# A minibinder against bacterial Cas2

The starting design was a 68-residue minibinder that laid one strand along a strand of its target, the bacterial CRISPR-associated endoribonuclease Cas2, and rested a helix against the adjoining sheet.

Target sequence: MKTLVSYDIVEDKVRRKVFEACKDYGLTNVQYSLFFGDMTHNRREELFQRLRRIIGRQEGKVLICPVCDKDLRLSKAIEVSAGMPEEAAEAAVSYPGRSRKKARAG

Starting design: MSRAEEAIRKIENAKSFEEAQRVFSEFLGSDVDLYVFLNGLSEEEAFESFKELLIKIIKVLSELRRRS

This is the structural model for those sequences.
């Protein structure tokens, strides 16, 4: 199921750890502090607990939103805009923290 | 007025987490179980931040719908 992760974190070191955790779970940064991708219910729960541990007692805001299959066409538009490994999407959009291509199972 | 602009206005005027989430679910067209963590904030700040996060998502989805 497609999943959106949105966060707002004040402390730079913590924000960086959250950013890396989202990438480790196979999500793609689609906009500043917004990630999108496929994940199972079990992986979604794991990511949520991971982010809670990273933030700990510090100030932090996290929202994880499952996206219904009915919105699949919209999900594909998000992937193209985010510079997913598609032909022109990267050139059309500027995102902070644009990552290199780690293993993708395409 | 677009559905997104109406939803944003309703969320901005919401008086509770439940009301804001209901408007958001209506905008998406389905009930969703959100995973939410709002820490290190007063209750008032947490509520405003929750609304801001929902509005951020609505704006992104609305922009993408216009292009698709």
């Amino acid at each position: 199921m497609k999943t959106l992760v949105s966060y707002d974190i004040v402390e730079d070191k913590v924000r960086r750890k959250v950013f890396e955790a989202c990438k480790d779970y196979g999500l793609t940064n689609v906009q500043y502090s917004l990630f999108f991708g496929d994940m199972t219910h079990n992986r979604r729960e794991e990511l949520f607990q991971r982010l809670r541990r990273i933030i700990g007692r510090q100030e932090g805001k996290v929202l994880i939103c499952p996206v219904c299959d009915k919105d699949l066409r919209l999900s594909k538009a998000i992937e193209v805009s985010a510079g997913m490994p598609e032909e022109a999407a990267e050139a059309a959009v500027s995102y902070p923290g644009r990552s290199r291509k780690k293993a993708r199972a395409g | 007025m677009s559905r997104a602009e109406e939803a944003i206005r309703k969320i901005e005027n919401a008086k509770s987490f439940e009301e804001a989430q209901r408007v958001f679910s209506e905008f998406l067209g389905s009930d969703v179980d959100l995973y939410v963590f709002l820490n290190g904030l007063s209750e008032e700040e947490a509520f405003e931040s929750f609304k801001e996060l929902l509005i951020k998502i609505i704006k992104v989805l609305s922009e993408l719908r216009r292009r698709s």

Binder Tyr35, Phe37 and Asn39 paired through backbone hydrogen bonds with target Ile64, Val62 and Gly60, respectively. The two aromatic side chains lay against the target helix bearing Phe48, while the binder's third helix covered target Leu4, Leu34 and Leu63. However plausible they seem, all structures and binding effects described here were computed, not measured.

Round 1. Asn39→Ala/Val60→Phe changed an amide that hydrogen-bonded to the backbone of target Gly56, Arg57 and Gln58, and a valine resting on target Leu34. Predicted affinity held about level, and the starting design remained the template, the basis for further mutations. Ala39 kept only the strand pairing, whereas Phe60 spread over target Leu4, Val30, Gln31, Leu34 and Phe36. Added packing may have offset the lost hydrogen bonds.

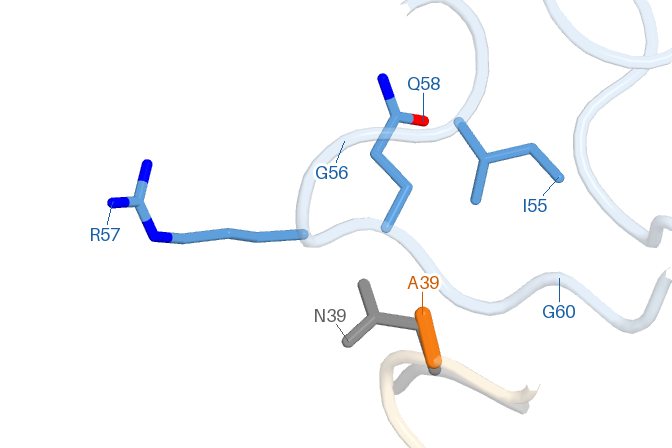
Asn39→Ala beside target Gly56, Arg57 and Gln58, with the old side chain gray, the new one orange and target residues blue. Each close-up shows one of several predicted models, with close polar atoms joined by dashes; the text counts only contacts that most of the models share.

Round 2. Val32→Asn/Phe50→Leu replaced residues that only grazed target Pro66 and Leu63, respectively. The predicted effect was negative, and the template stood. The binder shifted, with Asn32 making only faint contacts and Leu50 none that lasted. Reduced hydrophobic surface may have mattered, but the contacts gave no clear explanation.

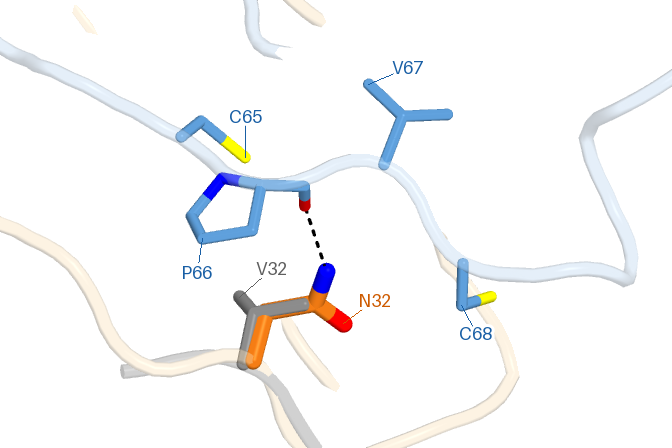
Val32→Asn near target Cys65, Pro66, Val67 and Cys68.

Round 3. Val36→Pro/Ser49→Ala altered a strand residue lying on target Leu63 and a serine hydrogen-bonded to target Lys61. Predicted affinity fell sharply, and both mutations were discarded. No reliable bound arrangement emerged. Proline lacks an amide hydrogen and restricts the backbone, so it probably distorted the pairing strand, although losing the serine hydroxyl could have contributed.

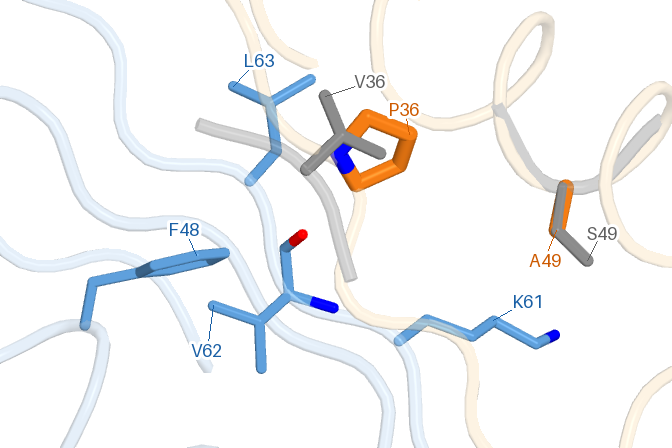
Val36→Pro/Ser49→Ala laid onto the template's pose, near target Lys61 and Leu63.

Round 4. Phe37→Ile/Leu38→Tyr exchanged neighbors in the strand, the first touching target Phe48, Arg52 and Ile55, the second target Lys61. Predicted affinity fell, leaving the template unchanged. In a shifted pose, Ile37 kept those partners and added target Leu51 and Val62, while Tyr38 stayed on Lys61. These contacts did not account for the decline.

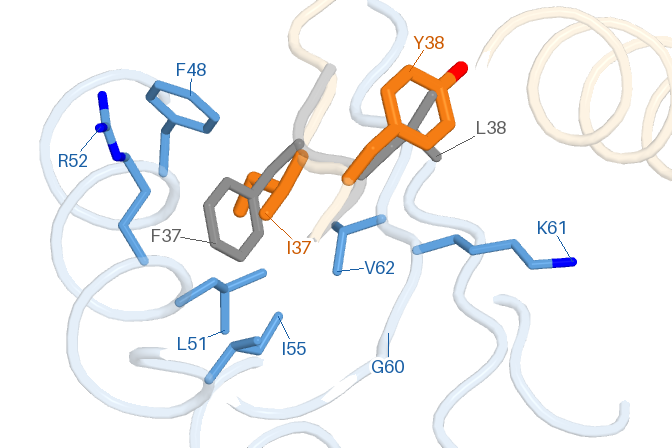
Phe37→Ile/Leu38→Tyr with target Phe48, Arg52, Ile55 and Lys61.

Round 5. Phe37→Ile/Ile57→Phe paired the same change beside target Phe48 with replacement of an isoleucine that scarcely reached target Leu4 and Leu63. The predicted effect was positive, and this variant became the template. Ile37 added target Val62, and Phe57 covered target Leu4, Val5, Ser6, Leu34, Leu63 and Cys65. The ring probably filled a gap over the sheet, though it was not tested alone.

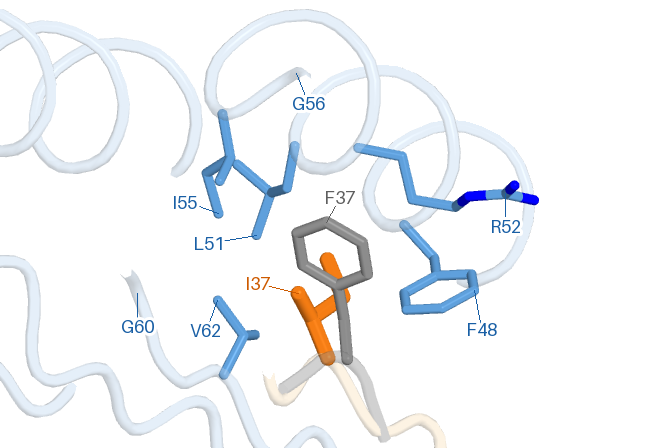
Phe37→Ile among target Phe48, Arg52, Ile55 and Val62.

Round 6. Val36→Glu/Leu38→Tyr/Leu53→Gln changed a valine now only loosely engaged and two leucines lying on target Lys61 and Leu63, respectively. Predicted affinity rose, and all three were carried forward. Glu36 met target Leu63, and Tyr38 lay on Lys61. Gln53 retained the Leu63 contact while hydrogen-bonding to both the backbone and side chain of target Ser6. Satisfying a polar spot amid hydrophobic surface plausibly helped, but the binder also moved, and the contributions could not be separated.

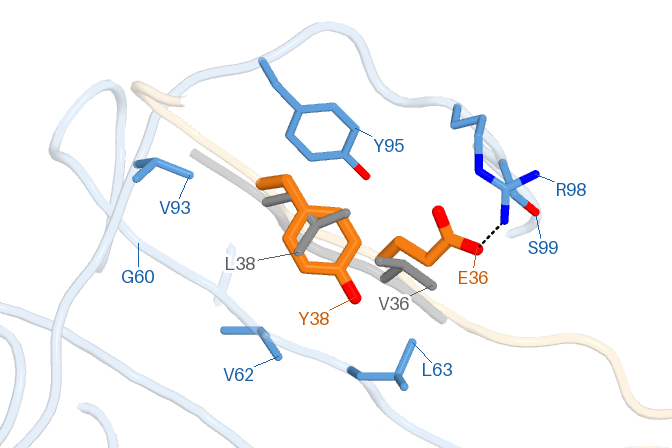
Leu38→Tyr/Val36→Glu near target Gly60, Val62 and Leu63, with the old binder laid onto the new pose.

Round 7. Lys56→Ala/Phe57→Glu replaced a lysine that brushed target Ser6 and the ring seated among target Leu4, Leu34 and Leu63. The predicted effect was strongly negative, so the template was kept. The variant could not be placed with confidence. A likely cause was the cost of burying a carboxylate where an aromatic ring had covered nonpolar surface.

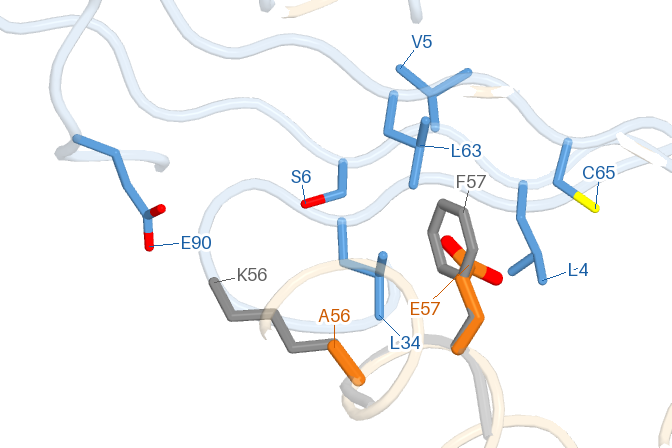
Lys56→Ala/Phe57→Glu laid onto the template's pose, by target Leu4, Ser6, Leu34 and Leu63.

Round 8. Val32→Ile/Leu61→Phe enlarged one residue touching target Cys65 and another touching target Leu4 and Val67. Predicted affinity fell, and neither was retained. Ile32 added target Pro66, while Phe61 kept Val67 but traded Leu4 for target Leu72. The ring may have fitted this part of the sheet less well than leucine, although either mutation could have been responsible.

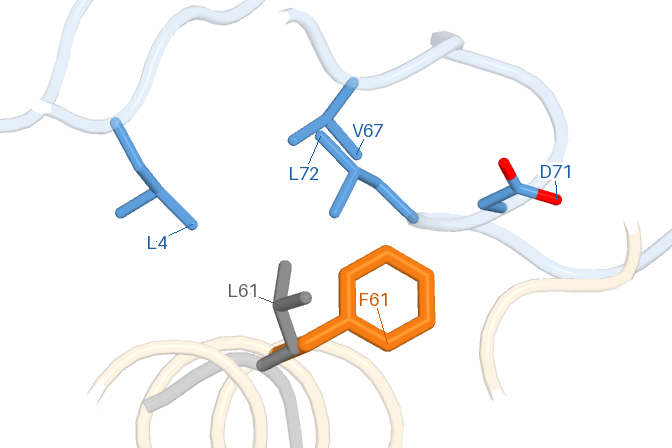
Leu61→Phe beside target Leu4, Val67, Asp71 and Leu72.

Round 9. Tyr35→Asn/Leu61→Phe altered the tyrosine spanning target Arg44, Glu45, Phe48, Ile64 and Pro66, together with the leucine on target Leu4 and Val67. A steep fall in predicted affinity left the template in place. Asn35 preserved the strand pairing but touched only target Phe48 and Ile64, and in the shifted pose Phe61 met target Leu4, Leu74 and Ile78. The short amide probably could not replace the ring's broad contact with the target helix.

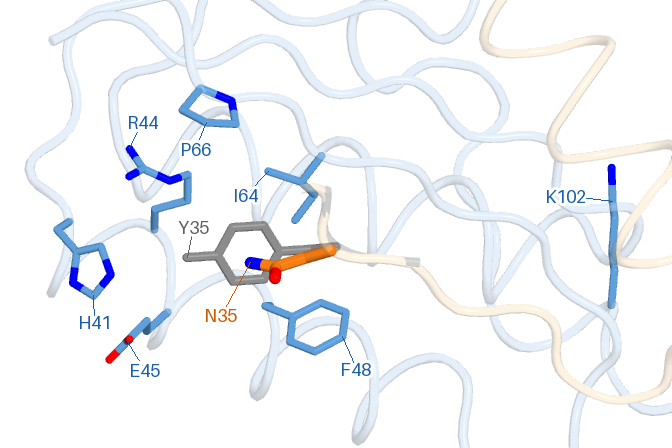
Tyr35→Asn with target Arg44, Glu45, Phe48 and Ile64.

Round 10. Phe24→Val/Leu54→Gly shortened side chains resting on target Cys65 and Leu63, respectively. The predicted effect was large and negative, and the pair was dropped. Val24 hardly reached Cys65, and Gly54 had no stable contact. Besides removing hydrophobic packing, glycine may have destabilized the binder's third helix.

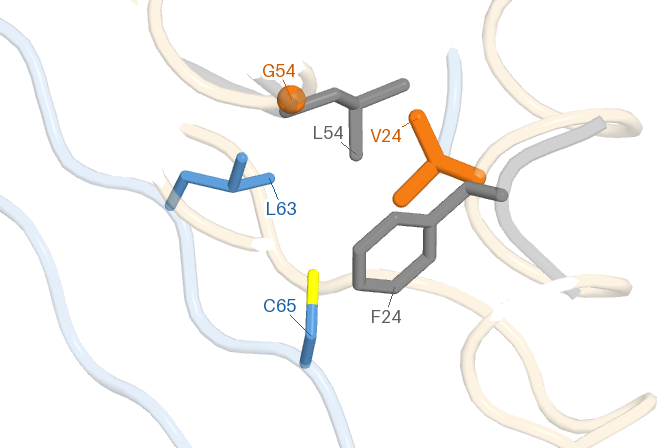
Phe24→Val/Leu54→Gly opposite target Leu63 and Cys65.

Round 11. Gly29→Lys/Ile37→Trp/Leu64→Lys changed a glycine near target Asp71, the isoleucine between the target helix and Val62, and a leucine on target Phe36. Predicted affinity fell far below that of the template, which was retained. No dependable pose was found. Tryptophan may have been too bulky for its groove, and lysine poorly suited to a nonpolar contact, but no single cause was isolated.

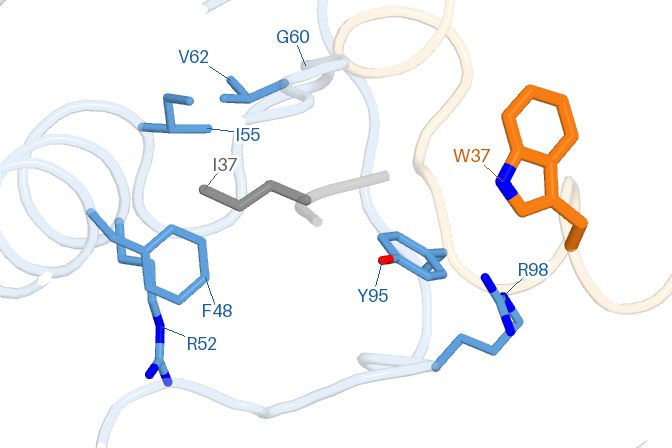
Ile37→Trp laid onto the template's pose, among target Phe48, Arg52, Ile55 and Val62.

Round 12. Val60→Phe/Ser68→Gln replaced the valine on target Leu34 and the terminal serine, which skimmed target Ser75 and Ile78. Predicted affinity rose, giving a new template. Phe60 again reached target Leu4, Val30, Gln31, Leu34 and Phe36, whereas Gln68 made only glancing contacts. Wider coverage of the sheet was the likelier explanation, consistent with a gain and a loss having cancelled in round 1.

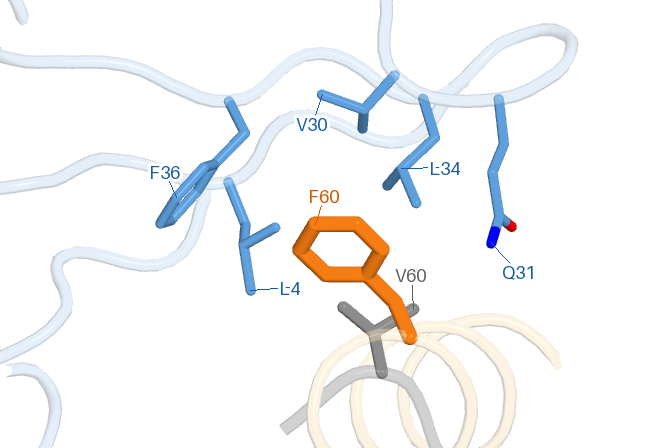
Val60→Phe against target Leu4, Val30, Gln31, Leu34 and Phe36.

Round 13. Asp33→Pro/Leu41→Val modified the loops flanking the binder's strand, where aspartate lightly touched target Ile64 and Pro66 and leucine lay on target Glu59 and Lys61. The predicted effect was positive, and both entered the template. Pro33 settled against Pro66, and Val41 kept the leucine's partners. Elsewhere, binder Glu36 gained a salt bridge to target Arg100, and Asn39 and Gln68 gained hydrogen bonds to the target backbone. Proline may have stiffened the approach to the strand in a favorable shape.

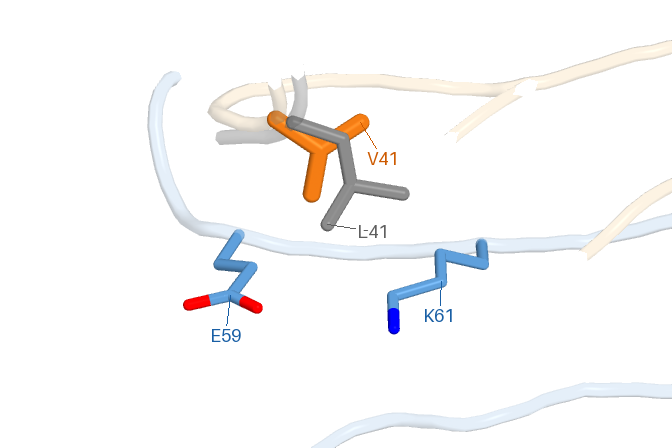
Leu41→Val by target Glu59 and Lys61, with the old binder laid onto the new pose.

Round 14. Ser30→Arg/Asn39→Ser/Arg66→Ala changed a serine hydrogen-bonded to target Asp71, an asparagine bonded to the backbone of target Gly56 and Gln58, and an arginine with no lasting target contact. Predicted affinity was essentially unchanged, and the template stayed. Ser39 reproduced the asparagine's hydrogen bonds. Arg30 formed a salt bridge with Asp71, but the bridge from binder Glu36 to target Arg100 disappeared, perhaps an even trade.

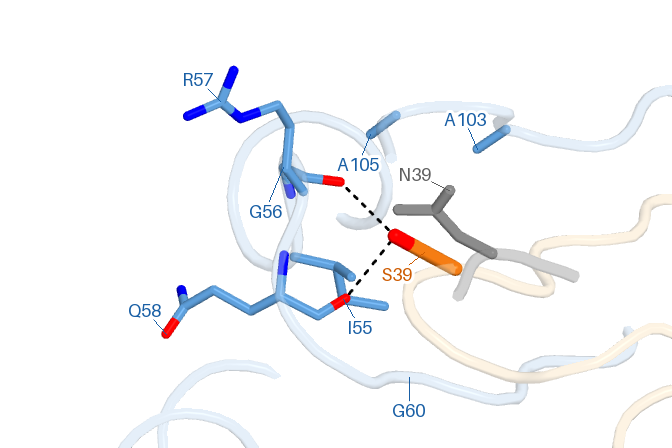
Asn39→Ser beside target Gly56, Gln58 and Gly60.

Round 15. Gln21→Trp/Tyr35→Ile/Val41→Glu replaced a glutamine hydrogen-bonded to target Arg100, the tyrosine against the target helix, and the valine on target Glu59 and Lys61. The predicted effect was heavily negative, and none was kept. Trp21 found no steady partner, and Ile35 lost target Arg44 and Glu45. Glu41 formed a salt bridge with Lys61 but sat close to the like-charged Glu59. Lost contacts and repulsion could both have contributed.

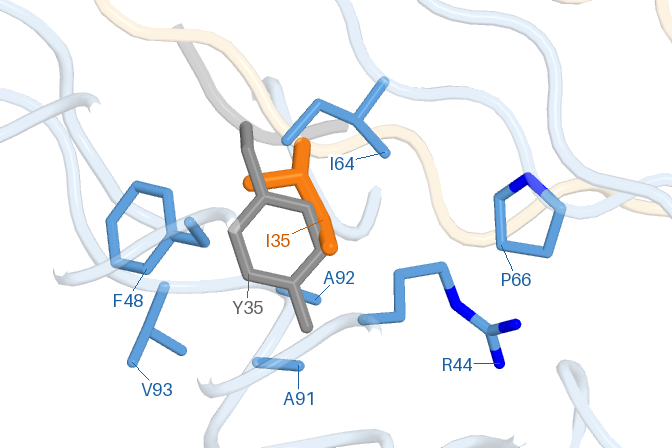
Tyr35→Ile with target Arg44, Phe48, Ile64 and Pro66.

Round 16. Tyr35→Leu/Tyr38→Gln exchanged both strand tyrosines, one touching target Arg44, Glu45, Phe48 and Ile64, the other target Lys61. Predicted affinity fell steeply, and the template was unchanged. Leu35 kept only Phe48 and Ile64, and Gln38 merely grazed Lys61. All three replacements of binder Tyr35 had thus lost target Arg44 and Glu45, suggesting that the ring's reach mattered, although each came with other mutations.

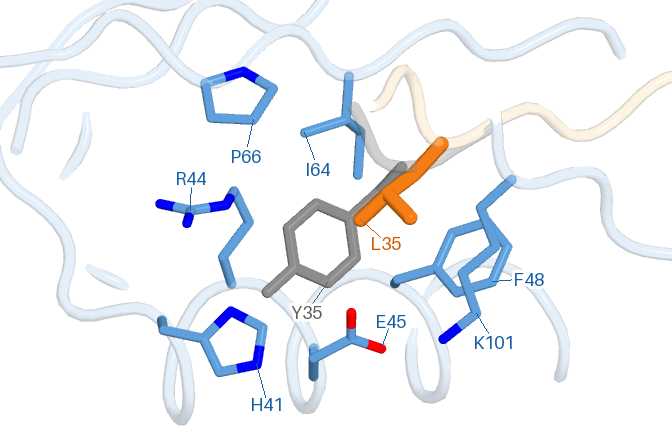
Tyr35→Leu with target Arg44, Glu45, Phe48 and Ile64.

The best design was the template from round 13, with a confidently modelled interface and a predicted affinity far above that of the start. It carried Asp33→Pro/Val36→Glu/Phe37→Ile/Leu38→Tyr/Leu41→Val/Leu53→Gln/Ile57→Phe/Val60→Phe/Ser68→Gln.

Final design: MSRAEEAIRKIENAKSFEEAQRVFSEFLGSDVPLYEIYNGVSEEEAFESFKEQLIKFIKFLSELRRRQ

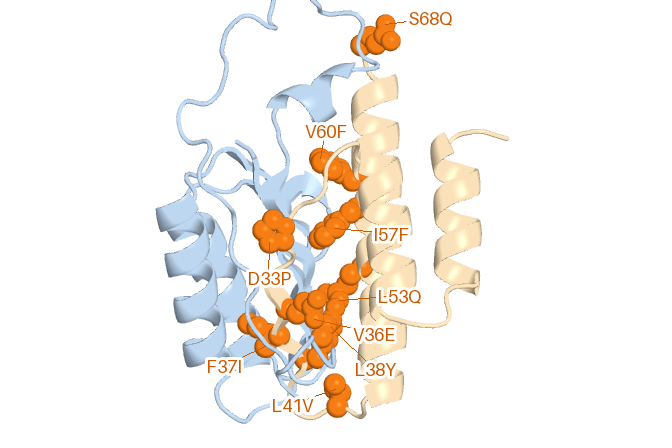
The final complex, with the target pale blue, the binder pale orange and side chains that differ from the start as orange spheres.

Against this target, the predictions favored a binder strand paired with target Gly60, Val62 and Ile64. Along it, they favored tyrosine at position 35 to reach the target helix, a moderately sized hydrophobic residue at 37, and a small hydrogen-bonding side chain, asparagine or serine, at 39. On the binder's third helix, they favored phenylalanines at 57 and 60 over the patch around target Leu4 and Leu34, glutamine at 53 facing target Ser6, and leucines at 54, 61 and 64. Binder Phe24 completed the packing on target Cys65.

Because mutations always came in groups, individual preferences remained inferences. Ile37 and Tyr38, for example, lowered predicted affinity when introduced together, yet each later entered the template in other company. Proline was accepted in the loop at binder position 33, but the predictions disfavored variants with proline within the strand, a nonaromatic residue at 35, smaller side chains at 24 and 54, tryptophan at 37, phenylalanine at 61, or charge at the hydrophobic positions 57 and 64.